Designing a nanobody against pathogenesis-related protein 1

The target is pathogenesis-related protein 1 from rosids: MRWDNKVAAYAQNYANQRKGDCRLVHSGGPYSENLAWSNGDLTGMAAVKLWVDERPKYNYNSNTCVGGECRHYTQVVWRNSVRLGCTRVKCNNNRGTFVICNYDPPGNVAGQRPY

The starting nanobody, numbered sequentially along its chain: EVQLVESGGGLVQPGGSLRLSCAASGRISSDNPMAWYRQAPGKGRELVAGIVFGGETHYADSVKGRFTISRDNAKNTLYLQMNSLRPEDTAVYYCVAGTIAALDSSGRLRLAKPYWGQGTLVTVSS

In silico complex, binder last:
Amino acid sequence: MRWDNKVAAYAQNYANQRKGDCRLVHSGGPYSENLAWSNGDLTGMAAVKLWVDERPKYNYNSNTCVGGECRHYTQVVWRNSVRLGCTRVKCNNNRGTFVICNYDPPGNVAGQRPY
Amino acid sequence: EVQLVESGGGLVQPGGSLRLSCAASGRISSDNPMAWYRQAPGKGRELVAGIVFGGETHYADSVKGRFTISRDNAKNTLYLQMNSLRPEDTAVYYCVAGTIAALDSSGRLRLAKPYWGQGTLVTVSS
Repeated sequence: MRWDNKVAAYAQNYANQRKGDCRLVHSGGPYSENLAWSNGDLTGMAAVKLWVDERPKYNYNSNTCVGGECRHYTQVVWRNSVRLGCTRVKCNNNRGTFVICNYDPPGNVAGQRPY
Repeated sequence: EVQLVESGGGLVQPGGSLRLSCAASGRISSDNPMAWYRQAPGKGRELVAGIVFGGETHYADSVKGRFTISRDNAKNTLYLQMNSLRPEDTAVYYCVAGTIAALDSSGRLRLAKPYWGQGTLVTVSS
């Protein structure tokens, strides 16, 4: 998976639109999307670690999440998603930090495995 | 110091209703995402309903249309209205507050760095 400037520009544009309210709402565009919000500071690395820390909850044999959510992790490792773009914005009015990563082609396709 | 104190659990017949309450201590505010999680016997904890910054709500598929999460910011209290209860809803229900919320590509919510209440038991049985 490689950084892609077009996917990153998409992520940046959406985050800029969202920074006024920082609502945790998907952009609805052509990419798969992981979101995170903190009421304080949140680095891009901390957000990615948060998503990847779901790994123990993924059961490969059943292709299901066990004991909690795992689909942030499965998107991060999605074999067929080859382009990545992320951004981080400070929310207006001290309302926290919003982090978004977009993935192309989209991962987490129903009935498919991440690897 | 954060404290989350649940109440309103109990024994109820299938098809019945309960309203759970969670009183949050003063460090928890409308800026904290909050949720109800539940744990059935022999299972892991699962998110039932969450309410995030700006009042946006999220529900597990198994409870959509039956459960309603709400928050009274003036009382710093989180609620879960549970209608049309089923035996499968039997679990210990936990009030949870976090400082981080995450949303996956399928629209499923997760709280991180959570504070947990002690739980309240809901039993749905004849």

All structures and binding changes here are computed predictions, not laboratory measurements.

1. Does the binder bind the target better with R110F? No, it is predicted to bind worse. In the binder's CDR3 loop, R110 forms a salt bridge with target E54 and a hydrogen bond to the backbone of target L50. Phenylalanine can make neither, and its contacts with target L50, E69 and H72 apparently do not compensate. The starting design remains the reference.

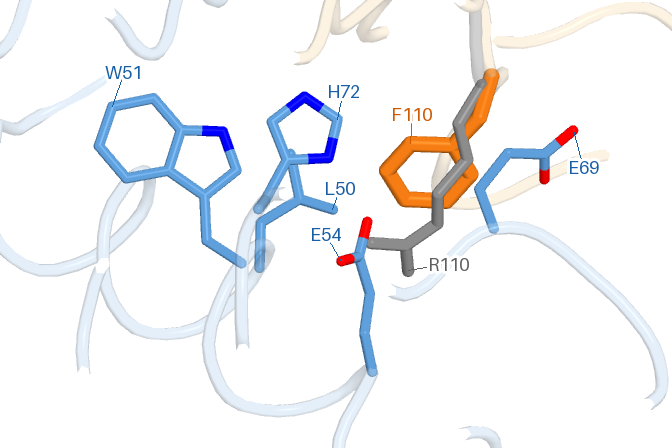
R110F is shown with the old side chain gray, the new one orange, and target residues including L50, E54, E69 and H72 blue. Each close-up shows one of several predicted models, with close polar atoms joined by dashes; the description keeps to bonds found in a majority of the models.

2. Does F53Y compromise binding? No, predicted binding is about the same. In CDR2, F53 rests against target C22, W37 and R95, while tyrosine keeps only W37, and binder A102 gains contact with target A36. An aromatic ring against W37 may be enough here. The substitution is not kept.

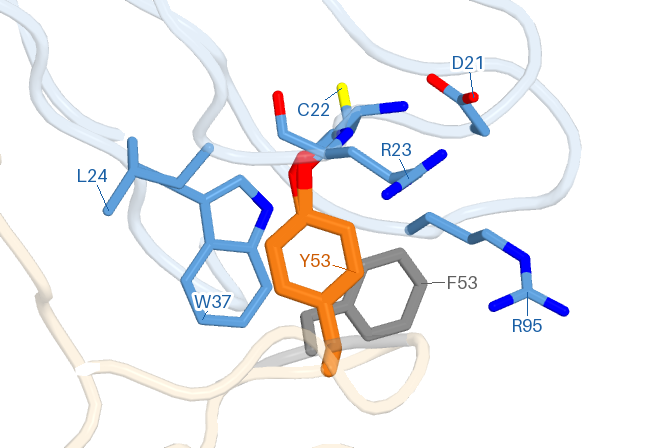
F53Y is shown with target C22, W37 and R95.

3. How should the variant with D104S and S106D rank against the reference? Above it in predicted binding. Serine at CDR3 position 104 keeps the backbone hydrogen bonds to target H26 and H72 while removing a negative charge near target E69. Position 106, previously without a steady contact, now touches target N108 and forms a salt bridge with target R71. Moving the acid plausibly trades repulsion for attraction, though neither substitution is tested alone. Both enter the new reference.

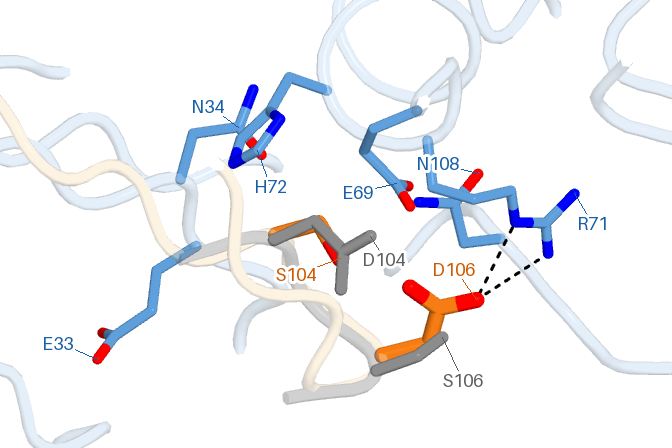
D104S and S106D are shown with target E69, R71, H72 and N108.

4. After A101P, how well does this binder bind? Far less well, the prediction suggests. The backbone of A101 in CDR3 hydrogen-bonds to that of target W37, and the variant cannot be placed reliably on the target. Proline lacks an amide hydrogen and restricts the backbone, so it probably disrupts this pairing. Alanine stays.

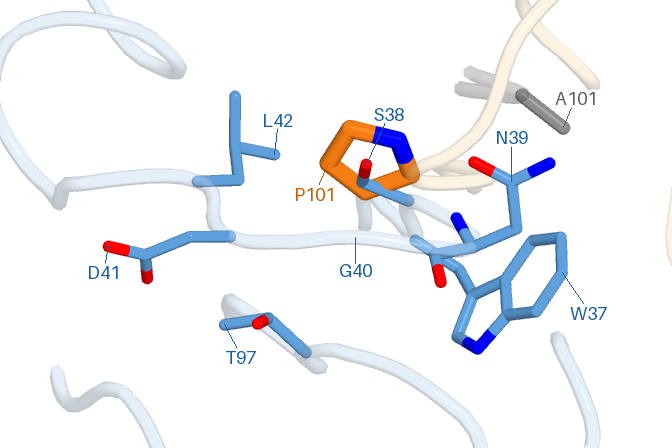
A101P, laid onto the earlier design's pose, is shown near target W37, S38 and N39.

5. If the reference acquires D31I and I100P, which way does binding move? Sharply downward, as modelled. In CDR1, position 31 exchanges a salt bridge with target R95 for contact with target N39. Proline at CDR3 position 100 keeps target S38 and adds L42 and L50, but neighbouring binder T99 loses its backbone bond to N39. Either lost polar interaction could matter, and the pair is dropped.

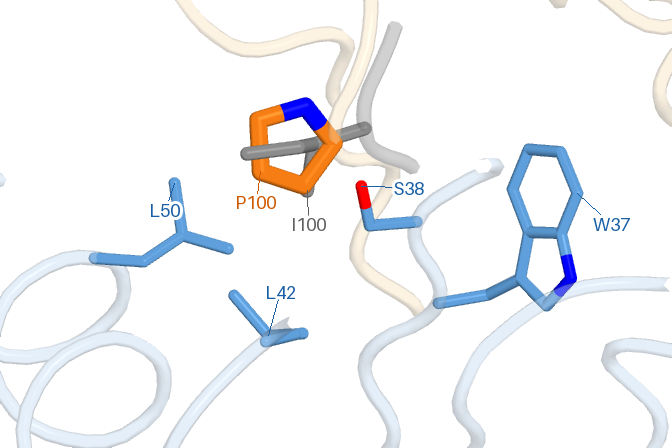
I100P is shown with target S38, L42 and L50.

6. Is this a worse binder after R108S? Yes, it is predicted to bind worse. Binder R108 in CDR3 lies against target E69 and R71, whereas serine only hydrogen-bonds to E69. The salt bridge from binder D106 to R71 also disappears, suggesting that the long arginine helps organize this patch. It is retained.

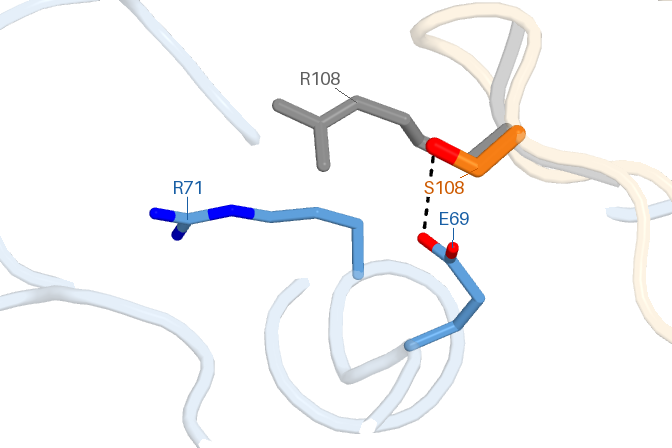
R108S is shown with target E69 and R71.

7. Does the binder do better with H58F and R110Y? No, computed binding is far worse. Either residue at CDR2 position 58 only grazes target L24. Tyrosine at 110 still meets target L50 and E69 but gives up the E54 salt bridge and the hydrogen bond to the L50 backbone. The parallel with R110F makes this the likelier cause, and neither substitution is kept.

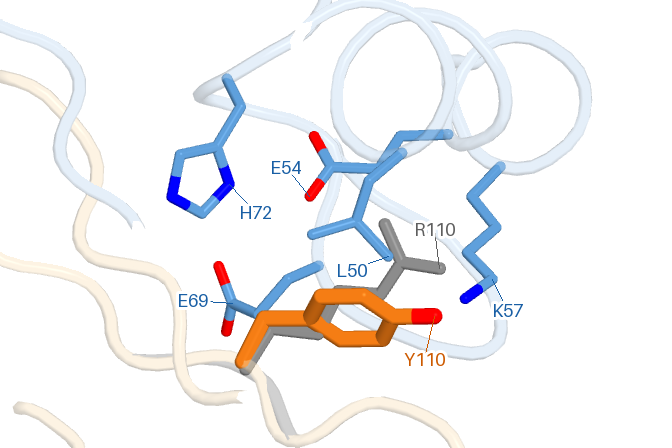
R110Y is shown with target L50, E54 and E69.

8. Do D106V and G107T compromise binding? No, it is predicted to stay intact. Valine still touches target R71 but loses the salt bridge and the contact with target N108, while threonine firms up a faint contact with target H26. Either that bridge is dispensable or the threonine offsets its loss. The reference is unchanged.

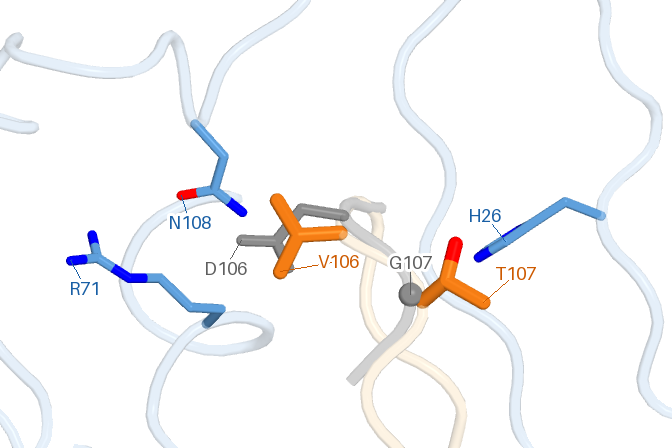
D106V and G107T are shown with target H26, R71 and N108.

9. Where does the variant with V52W and R110D rank? Far below the reference in predicted binding, with no dependable placement on the target. V52 in CDR2 normally sits against target L24, where tryptophan may be too bulky. Aspartate at 110 would put a negative charge where arginine pairs with target E54. Both explanations are tentative, and the pair is discarded.

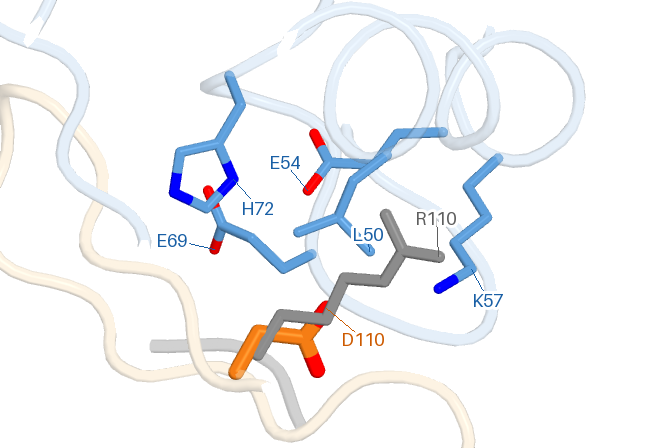
R110D is shown with target L50, E54, K57 and E69.

10. After I100T and L103Q, how well does this binder bind? It is expected to bind much less well. Threonine adds a hydrogen bond to target S38. Glutamine at CDR3 position 103 preserves the backbone pairing with target L35 but loses leucine's packing against target L24 and L35. Those nonpolar neighbours probably suit leucine better, although threonine may share the blame. Neither is carried forward.

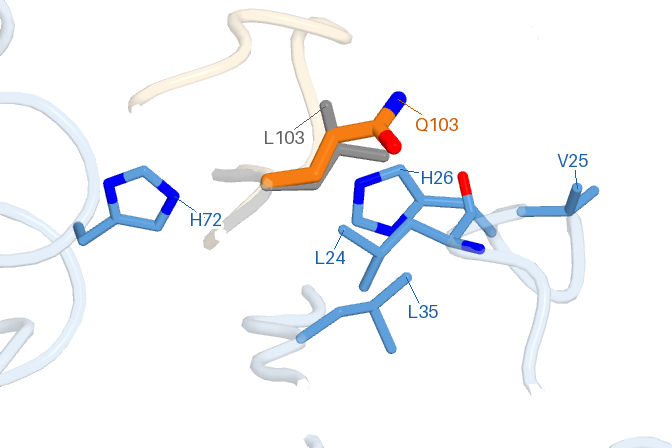
L103Q is shown with target L24, H26, L35 and H72.

11. Which way would binding move with D31I and I100H? Downward, by prediction. Position 31 again loses its salt bridge with target R95, leaving only glancing contacts. Histidine adds a hydrogen bond to target S38, but elsewhere binder F53 loses contact with target W37. The effects of the two substitutions cannot be separated, and the reference stands.

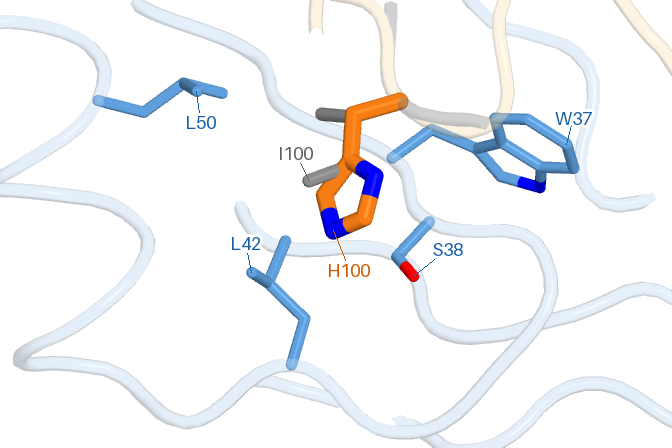
I100H is shown with target W37, S38, L42 and L50.

12. Is this a worse binder after S105G? Yes, far worse in the prediction. S105 in CDR3 nestles against target S32 and E33, pairs with the E33 backbone and hydrogen-bonds to target N108. Glycine merely brushes target H26 and E33, and binder D106 loses its salt bridge. Removing the hydroxyl and adding flexibility probably loosens this stretch, so serine stays.

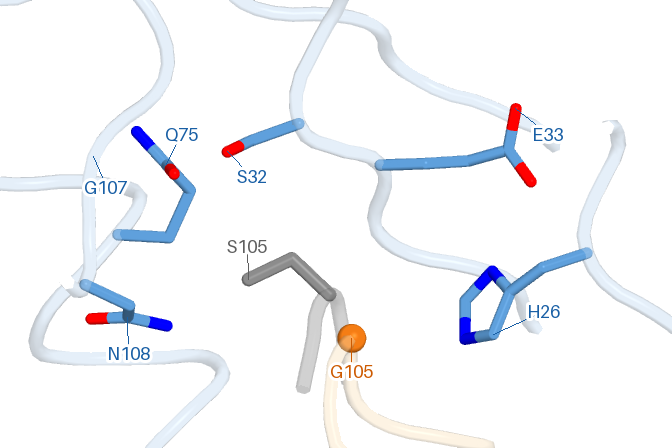
S105G is shown with target H26, S32, E33 and N108.

13. Does the binder bind better with A112V? No, modelled binding is about the same. Both residues at this CDR3 position touch target L50, although with valine present binder R110 stops packing there. The extra bulk seems tolerated without adding a partner, and alanine is kept.

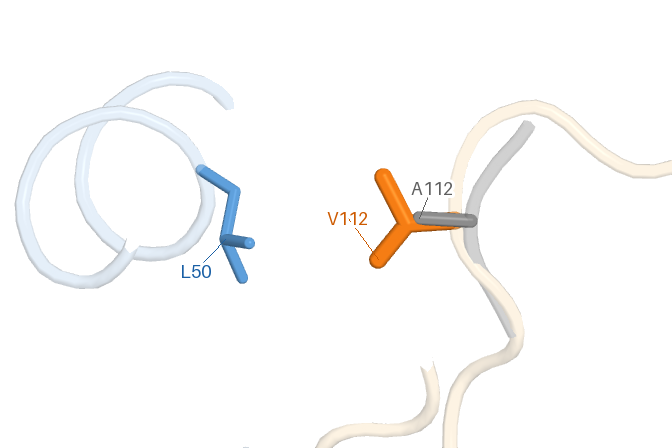
A112V is shown with target L50.

14. Do L103S and S105Y compromise binding? Yes, predicted binding is severely compromised. Serine at 103 keeps leucine's partners and adds a hydrogen bond to target H26. Tyrosine at 105 keeps target S32 and E33 but loses the hydrogen bond to target N108, and binder D106 now lies near the like-charged target E69. With so much preserved, the contacts only partly explain the drop. The pair is set aside.

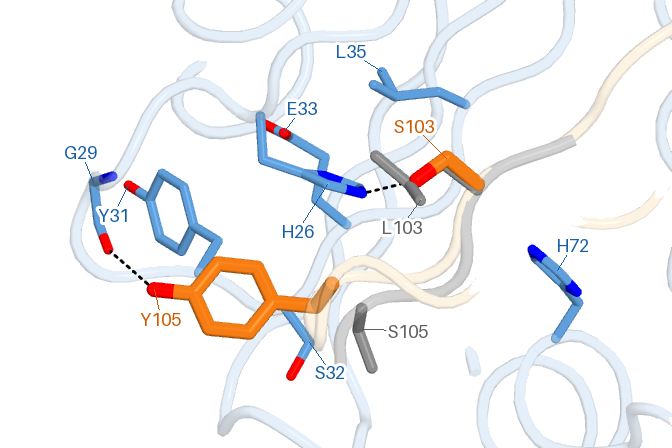
L103S and S105Y are shown with target H26, S32, E33 and L35.

15. How should R108W rank against the reference? Below it in computed binding. Tryptophan maintains contact with target E69 but not R71. Since both a small polar residue and a large aromatic one fall short, arginine's flexible reach and positive charge near E69 may be what counts. Arginine remains.

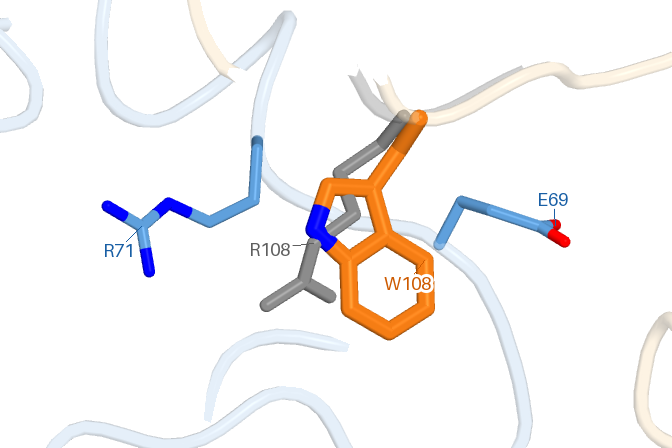
R108W is shown with target E69 and R71.

16. After S104K, how well does this binder bind? Far less well by prediction, and no reliable bound arrangement emerges. Binder S104 fits against target R71 and H72, with backbone hydrogen bonds to target H26 and H72. Lysine may crowd this spot or be repelled by R71. The reference keeps serine.

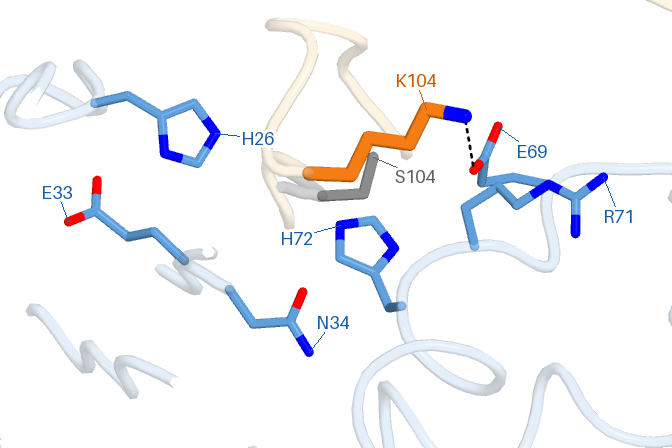
S104K is shown with target H26, E69, R71 and H72.

17. If the reference acquires I100L, which way does binding move? Steeply downward, as modelled. Leucine adds target L42 and L50 to isoleucine's contact with S38. However, binder D106 loses its salt bridge with target R71, binder R108 leaves R71, and binder A112 leaves L50. Moving the side chain's branch point may shift the whole loop, so isoleucine stays.

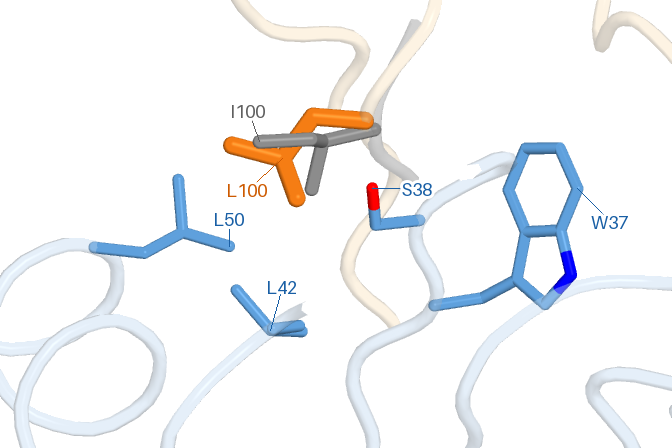
I100L is shown with target S38, L42 and L50.

18. Is this a worse binder after A102L? No, it is predicted to bind better. Alanine at this CDR3 position touches only target H72, while leucine also reaches target A36, L50 and W51, probably filling a largely nonpolar hollow. Binder I100 gains packing against L50 as binder R110 loses it. A102L joins the reference.

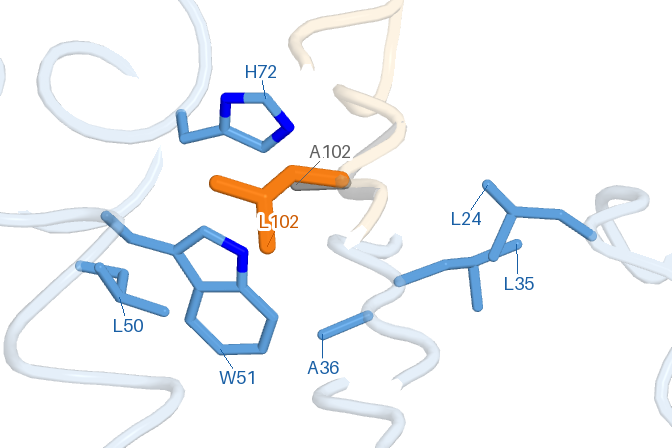
A102L is shown with target A36, L50, W51 and H72.

The best design carries A102L, D104S and S106D and is predicted to bind far better than the start: EVQLVESGGGLVQPGGSLRLSCAASGRISSDNPMAWYRQAPGKGRELVAGIVFGGETHYADSVKGRFTISRDNAKNTLYLQMNSLRPEDTAVYYCVAGTIALLSSDGRLRLAKPYWGQGTLVTVSS

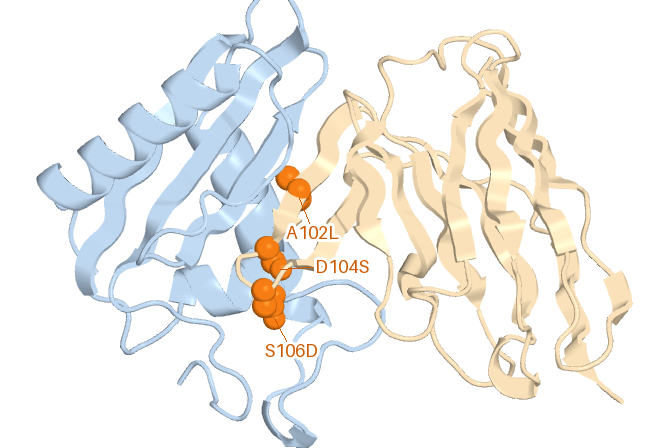
The final complex is shown with the target pale blue, the binder pale orange, and the side chains that differ from the start as orange spheres.

The predictions favor a CDR3 whose backbone pairs with the target, joining binder positions 99, 101, 103 and 105 to target N39, W37, L35 and E33, respectively. Along this stretch they favor isoleucine at 100, alanine at 101, leucine at 102 and serine at 105. Leucine at 103 and a small, neutral residue at 104 also look preferable, though that evidence comes mostly from paired substitutions.

Binder positions 108 and 110 do best with arginine, facing target E69 and E54. Aspartate at 106 suits target R71 but may not be essential. In CDR2, position 53 accepts phenylalanine or tyrosine against target W37, and in CDR3, position 112 accepts alanine or valine against target L50.

In the binder, the predictions argue against proline at 101, lysine at 104, glycine at 105 and replacing either arginine with an aromatic residue. They disfavor even the conservative leucine at 100, where new local contacts come with losses elsewhere in the loop.